The starting design was a nanobody directed at a fibronectin type-III domain of human neuronal cell adhesion molecule.

Target sequence: PDKNPTAVEGLGSEPDNLVITWKPLNGFESNGPGLQYKVSWRQKDGDDEWTSVVVANVSKYIVSGTPTFVPYLIKVQALNDMGFAPEPAVVMGHSGED

Starting nanobody: QVQLQESGGGLVQAGGSLRLSCAASGQIDSRYSMGWFRQAPGKEREFVALILGSPRDTYYADSVQGRFTISRDNAETTVYLQMNSLKPEDTAVYYCAANRLLASVLPRLYAYWGQGTQVTVSS

A model of the two together, with the target as the first chain:
Amino acid sequence: PDKNPTAVEGLGSEPDNLVITWKPLNGFESNGPGLQYKVSWRQKDGDDEWTSVVVANVSKYIVSGTPTFVPYLIKVQALNDMGFAPEPAVVMGHSGED
Amino acid sequence: QVQLQESGGGLVQAGGSLRLSCAASGQIDSRYSMGWFRQAPGKEREFVALILGSPRDTYYADSVQGRFTISRDNAETTVYLQMNSLKPEDTAVYYCAANRLLASVLPRLYAYWGQGTQVTVSS
């Protein structure tokens, strides 16, 4: 794909989670077959390593077992059978509060 | 390098249960994510379940949600797939896969693979 999803957010619905959501690409935006999303996150004040999961046919991913009310950096990158979209923007979110 | 070895496959009647194991050895740490895939004859390898190294998030294919459970041991070197309420459609060779920091529903993104273990579910 030529672009990444918009409206990327990360908010907690429970004290121990981070709910990552995005606006999915439509069929024209996917620009090829096999559209999936690489969802990446890290704690803002943690180490430099991003944890990632690649998922298909969804616009939400829930990270479980997070510390309570911790800031996270989040990015969502589209990919299809032909390769990855350009490097996505990083957004800030937070895990849930009590 | 990481080596993966599956075990626990076999023949079981529909409605029964099996527990698969995947033992990892080599240069592995707590940040390795692992997944299970399966391949029936004449079909492409399909995603079954994954578990992240940290956090211990799990994710399942729709076809197995509620029936299969992926877990890992405290030493983080063995991953299990508990398969309940088995159906003939679950018949396949089951493969374990691993990657550092990245888990995926796509088989092509995994760096390390086991040899597979056969699961056969009779009606």

Residues are numbered sequentially along each chain, with no antibody numbering scheme. All structures here were computed, and every effect came from comparing modelled interfaces rather than from measurement.

The nanobody laid CDR3 alongside a target strand, with the backbone of Leu101, Ala103 and Val105 hydrogen-bonded to that of the target's Ser52 and Val54. Nearby, the nanobody's Arg31 formed salt bridges with the target's Asp47 and Glu49, and its Arg100 also paired with Glu49. CDR2 covered a mostly hydrophobic target surface that included Trp41, Val55, Tyr61 and Val63. This design served as the first lead.

## Mutant 1: L101E

L101E, in CDR3, was predicted to be strongly deleterious. The nanobody's Leu101 had rested against the target's Glu49 while its backbone bonded to Ser52. With glutamate there, the model could not place the nanobody reliably. Putting a negative charge beside an acidic target loop was a likely cause.

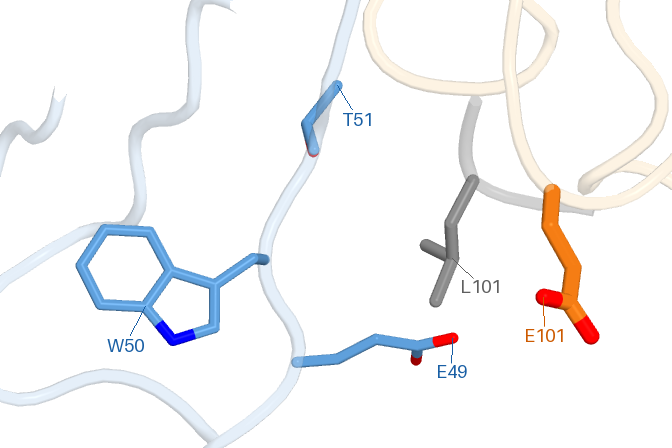
L101E beside the target's Glu49, Trp50 and Thr51, with the old side chain in gray, the new one in orange and target residues in blue. These views use one predicted model apiece and draw its polar contacts as dashes; the description keeps to bonds found in a majority of the models.

## Mutant 2: A103W

Predicted affinity fell sharply with A103W. The nanobody's Ala103 sat in the middle of the paired CDR3 segment, its backbone bonded to the target's Ser52 and Val54. No trustworthy binding mode emerged for the mutant. An indole ring was probably too large for a place where the main chains came so close.

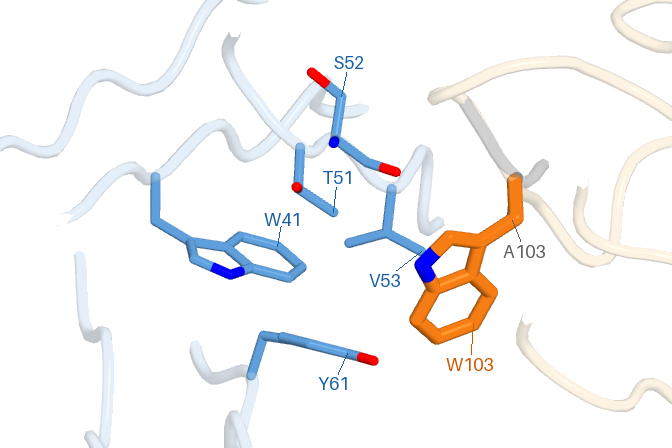
A103W with the target's Trp41, Thr51, Ser52, Val53 and Tyr61.

## Mutant 3: A103L

A103L also gave a large predicted loss. Where alanine had paired with the target strand, leucine left the arrangement of the complex uncertain. Since leucine is much smaller than tryptophan, this suggested that even a medium-sized hydrophobic side chain was too much here.

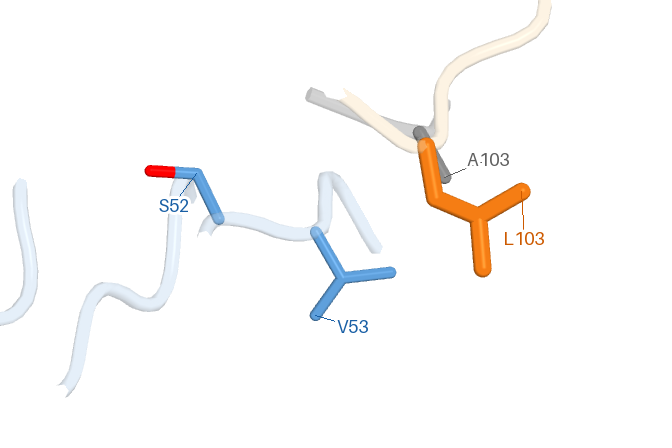
A103L next to the target's Ser52 and Val53.

## Mutant 4: A103S

With A103S, computed binding went down. Serine kept alanine's backbone hydrogen bonds to the target's Ser52 and Val54, so the contacts did not explain the loss. Possibly its hydroxyl was poorly accommodated in a tight, nonpolar space near the target's Val53.

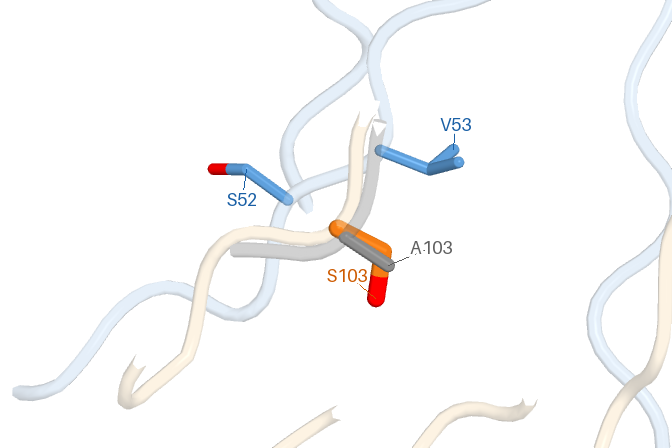
A103S alongside Ser52 and Val53 of the target.

## Mutant 5: L50F

L50F, in CDR2, was predicted to be beneficial. The nanobody's Leu50 had only grazed the target's Val53, whereas phenylalanine sat firmly against it. The nanobody's Leu52 gained contact with that valine too. The larger ring appeared to fill spare room and tighten a hydrophobic cluster. L50F was carried forward, and this mutant became the current lead.

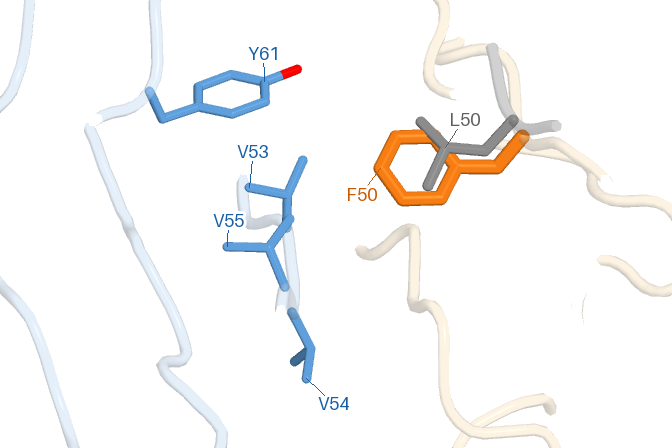
L50F with the target's Val53, Val54, Val55 and Tyr61.

## Mutant 6: R100N

Predicted affinity was lower for R100N than for the current lead. Arginine at this CDR3 position had formed a salt bridge with the target's Glu49, while asparagine made no lasting contact with the target. The bridge from the nanobody's Arg31 to the target's Asp47 disappeared as well. A short, neutral side chain seemed a poor replacement for a long cation facing this acidic loop.

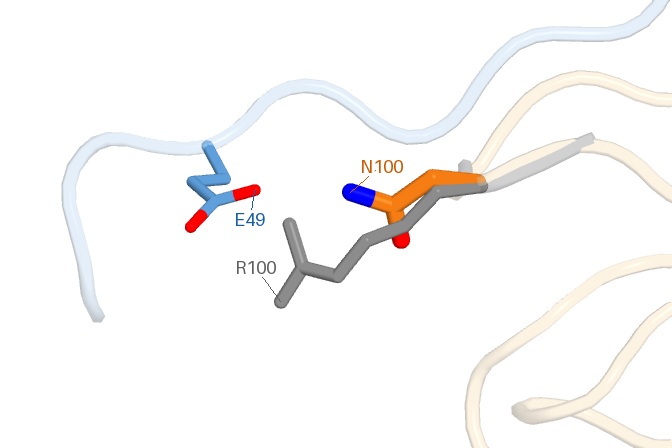
R100N and the target's Glu49.

## Mutant 7: L52T

The CDR2 substitution L52T produced a predicted loss. Leucine had nestled against the target's Trp41 and Val53, and threonine touched the target's Thr51 instead. The nanobody's Asp57 also lost its hydrogen bond to the target's Ser64, though it gained contact with Tyr61. Being shorter and more polar, threonine probably could not complete the hydrophobic cluster.

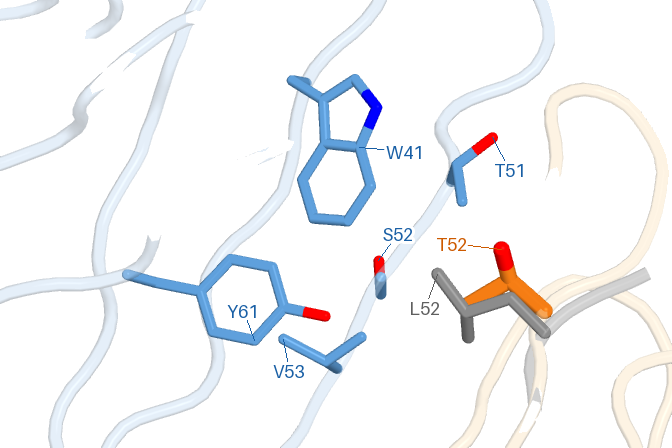
L52T among the target's Trp41, Thr51, Ser52, Val53 and Tyr61.

## Mutant 8: L101N

L101N was predicted to be neutral. Asparagine kept the backbone bond to the target's Ser52 and replaced leucine's packing against Glu49 with a hydrogen bond. The nanobody's Arg31 gained packing against the target's Glu49 and a hydrogen bond to Thr51. Position 101 therefore did not have to be hydrophobic, and an uncharged amide of similar shape to leucine seemed a fair exchange. The current lead stayed as it was.

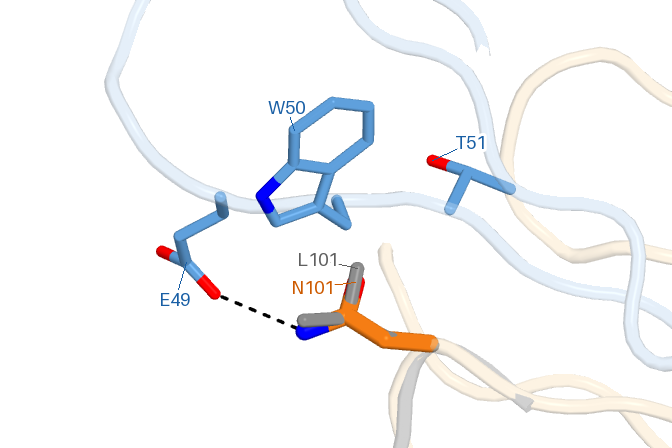
L101N near the target's Glu49, Trp50 and Thr51.

## Mutant 9: A103I

Computed binding dropped steeply with A103I. Isoleucine retained the backbone bonds to the target's Ser52 and Val54 and added contact with Val53. Meanwhile, the nanobody's Leu102 left Val53 for the target's Lys38, and its Pro55 came against the target's Val63 and Ser64.

These shifts suggested that the extra bulk was accommodated only by disturbing its neighbours. Every replacement tried at position 103 had fared worse than alanine, the bulky ones most of all.

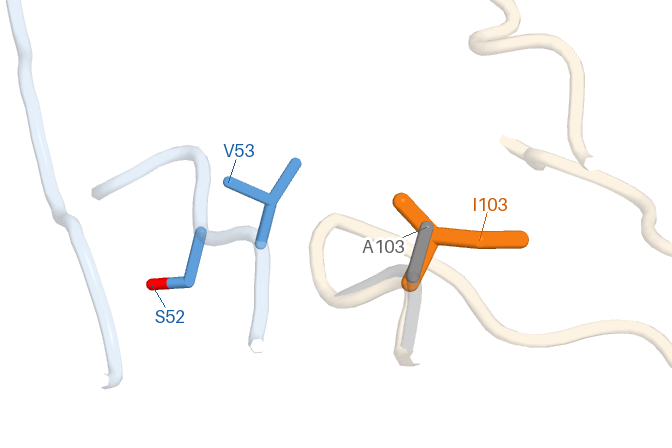
A103I beside the target's Ser52 and Val53.

## Mutant 10: L101I

L101I was predicted to be strongly deleterious. Like leucine, isoleucine lay against the target's Glu49 and kept the backbone bond to Ser52, so the contacts offered no explanation. One possibility was shape: isoleucine branches at the beta carbon, right beside the main chain, whereas leucine and asparagine branch one carbon farther out.

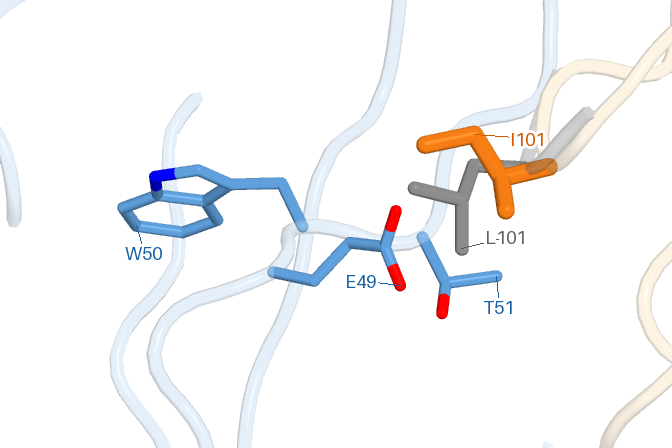
L101I with Glu49, Trp50 and Thr51 of the target.

## Mutant 11: S104V

A large predicted loss followed from S104V. The nanobody's Ser104 had touched the target's Val54, between CDR3 residues whose backbones bonded to that same valine. With the substitution, the model no longer settled on a credible complex. Valine might look like a natural partner for another valine, but its added bulk may have crowded the strand pairing.

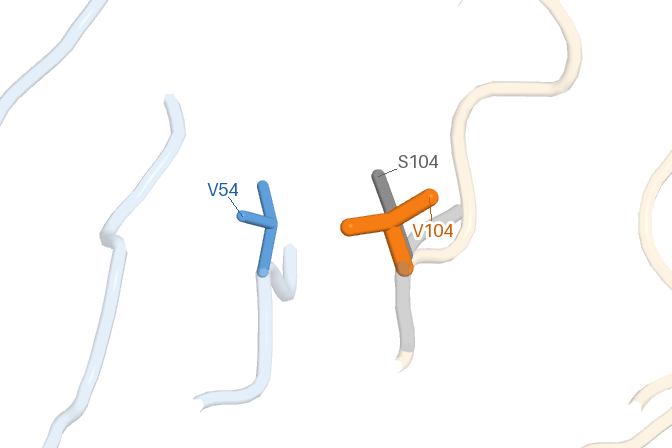
S104V and the target's Val54.

## Mutant 12: R100K

Predicted affinity fell with R100K. Lysine still formed a salt bridge with the target's Glu49, so the loss was not apparent from the contacts. Together with R100N, this suggested that positive charge alone was insufficient. Arginine's longer reach and flat guanidinium group may have engaged the carboxylate better.

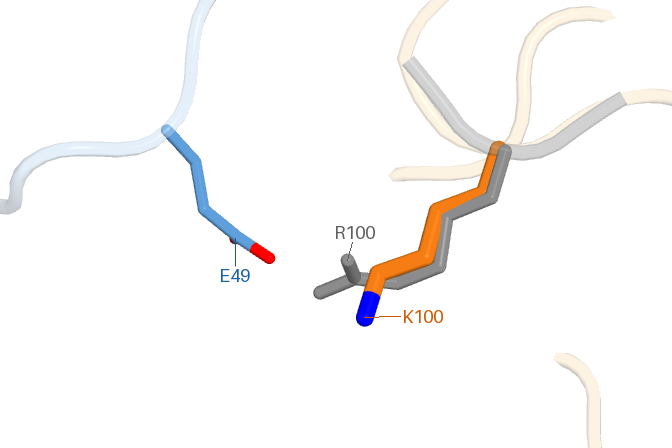
R100K shown with the target's Glu49.

## Mutant 13: L101H

For L101H, computed binding went down. Histidine preserved the packing against the target's Glu49 and the backbone bond to Ser52, and it added a hydrogen bond to Glu49. However, the nanobody's Leu102 exchanged the target's Val53 for Lys38, as it had in A103I. The ring may have nudged that neighbour off its hydrophobic partner, costing more than the new bond supplied.

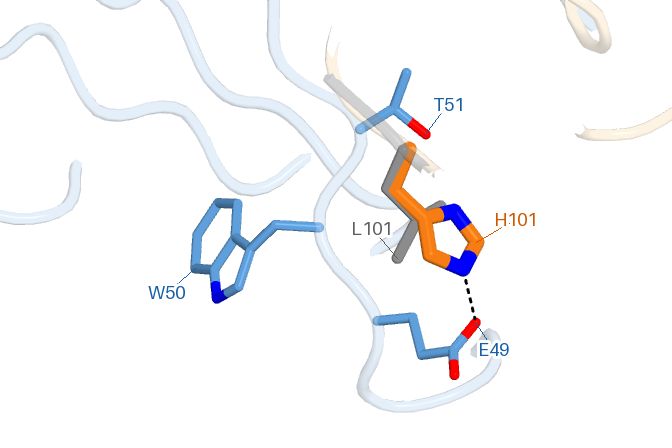
L101H next to the target's Glu49, Trp50 and Thr51.

## Mutant 14: R31H

R31H, in CDR1, left predicted affinity about unchanged. Arginine had formed salt bridges with the target's Asp47 and Glu49, while histidine had no persistent target contact. Those bridges apparently contributed little, perhaps because exposed ion pairs compete with water. Arg31 thus looked more dispensable than Arg100, although they faced the same loop. The substitution was not carried forward.

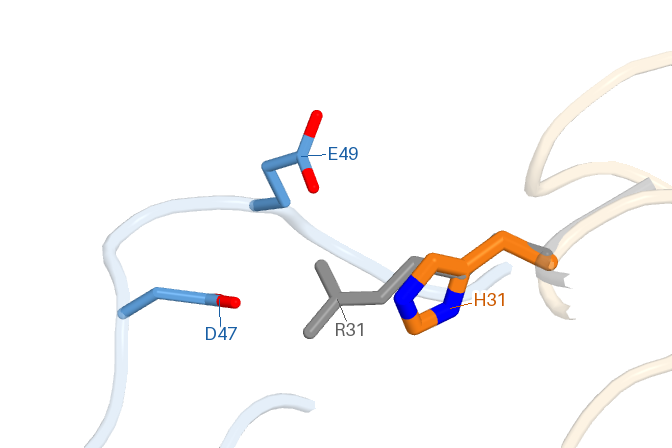
R31H with the target's Asp47 and Glu49.

## Mutant 15: L101V

L101V was predicted to be deleterious. Valine maintained leucine's contacts with the target's Glu49 and Ser52, but over in CDR2, Asp57 lost its hydrogen bond to the target's Ser64. The result fitted the idea that beta branching was unwelcome at position 101, with the smaller valine costing less than isoleucine. The local contacts could not confirm that.

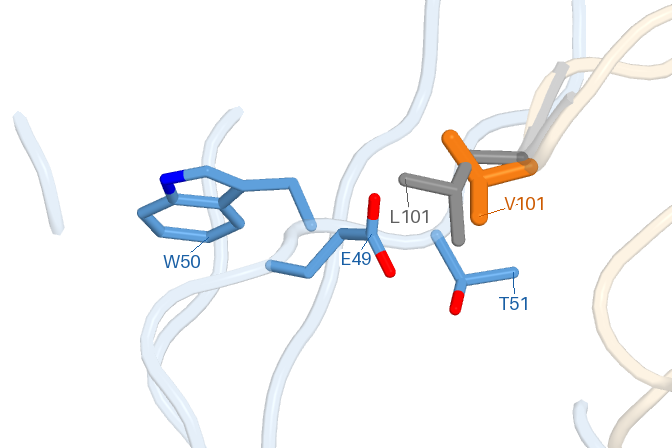
L101V alongside the target's Glu49, Trp50 and Thr51.

## Mutant 16: L109T

Computed binding held roughly level with L109T. Leucine, late in CDR3, had leaned on the target's Val54, and threonine made no consistent contact with the target. The nanobody's Ser104 and Leu106 also covered Val54, which may have made Leu109 redundant. The current lead kept its leucine.

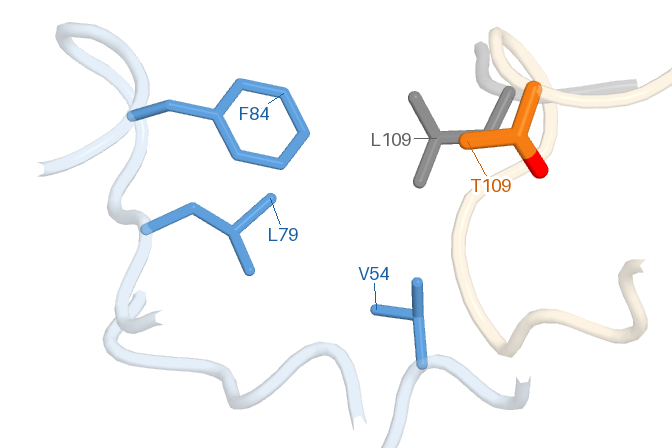
L109T near the target's Val54, Leu79 and Phe84.

## Mutant 17: L101Y

L101Y came with lower predicted affinity. Tyrosine kept the backbone bond to the target's Ser52, lay against Glu49 and hydrogen-bonded to it. At the same time, the nanobody's Arg31 and Arg100 lost their salt bridges to that glutamate. The large ring may have displaced them, and the earlier mutants pointed to the Arg100 bridge as the more costly loss. As with histidine, an added hydrogen bond did not translate into a predicted gain.

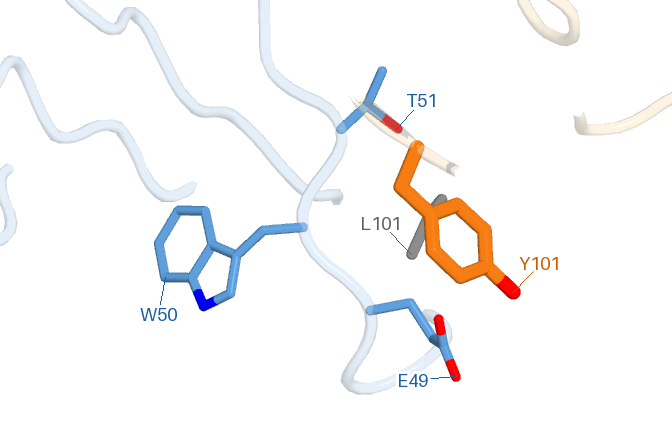
L101Y beside Glu49, Trp50 and Thr51 of the target.

## Mutant 18: L102G

Predicted affinity plunged with L102G. The nanobody's Leu102 had covered the target's Ser52 and Val53, whereas glycine only brushed Ser52. The nanobody's Arg31 lost its bridge to the target's Asp47, and its Leu109 came away from Val54. New contacts, from the nanobody's Pro55 to the target's Val63 and Ser64 and from its Val105 to Val54, did not compensate. Glycine probably both removed useful packing and made the paired segment too flexible.

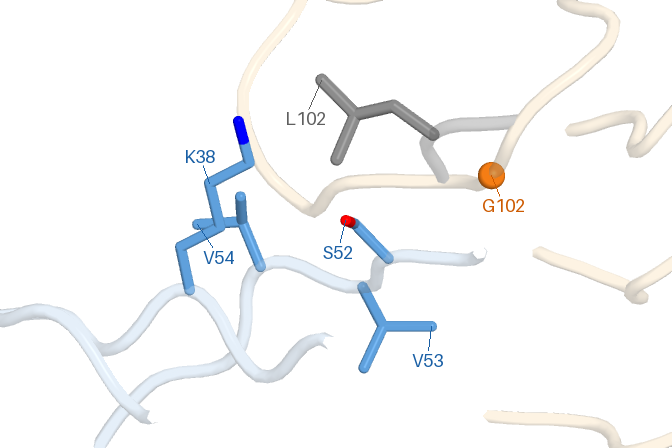
L102G with the target's Lys38, Ser52, Val53 and Val54.

## Mutant 19: Y59M

Predicted affinity rose with Y59M, in CDR2. Tyrosine had rested on the target's Val55, and methionine kept that contact while also reaching the target's Tyr61. A flexible, nonpolar side chain probably followed this surface better than a rigid ring, and methionine's sulfur often sits well against aromatics. The substitution was kept, making this mutant the current lead.

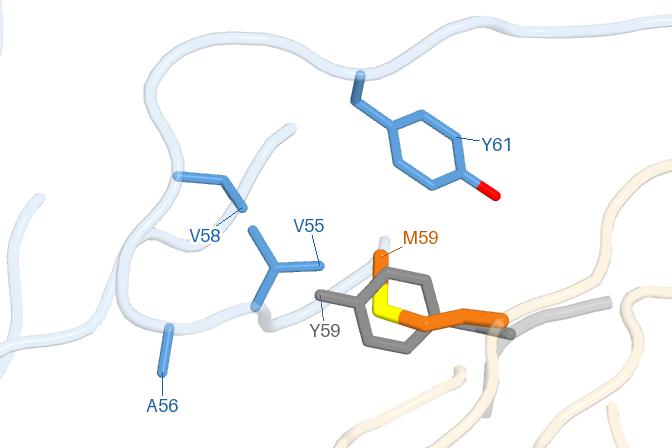
Y59M among the target's Val55, Ala56, Val58 and Tyr61.

## What the predictions favored

The best design overall was L50F+Y59M, with a confidently modelled interface and much higher predicted affinity than the start.

Final nanobody: QVQLQESGGGLVQAGGSLRLSCAASGQIDSRYSMGWFRQAPGKEREFVAFILGSPRDTMYADSVQGRFTISRDNAETTVYLQMNSLKPEDTAVYYCAANRLLASVLPRLYAYWGQGTQVTVSS

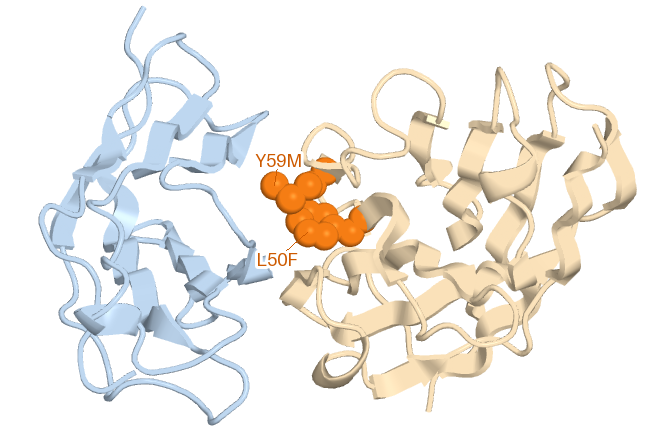
The whole final complex, with the target in pale blue, the nanobody in pale orange and the side chains changed by L50F+Y59M as orange spheres.

The predictions favored a binder that paired its CDR3 backbone with the target's Ser52 and Val54 and kept a close fit along that strand. On the nanobody, this meant alanine at 103, the small serine at 104 and leucine at 102 to cover the target's Val53. Position 101 accepted leucine or asparagine, while acidic, beta-branched and aromatic replacements all lowered predicted affinity. Facing the target's Glu49, arginine at 100 was preferred to lysine or asparagine. The nanobody's Arg31 and Leu109 could each give up their contacts at little predicted cost.

The predicted gains came from hydrophobic fit in CDR2, with Phe50 against the target's Val53 and Met59 across its Val55 and Tyr61. They were supported by the nanobody's Leu52 on the target's Trp41 and Val53. In the final model, the nanobody's Asp57 also bonded to the backbone of the target's Ser64, and its Arg56 paired with the target's Asp16, though neither position was varied.

Overall, the predictions favored filling the nonpolar space beside the paired strand with well-shaped side chains. They argued against adding bulk at the nanobody's 103 or 104, stripping the side chain from 102, shortening 52 to a polar residue, or placing negative charge next to the target's Glu49.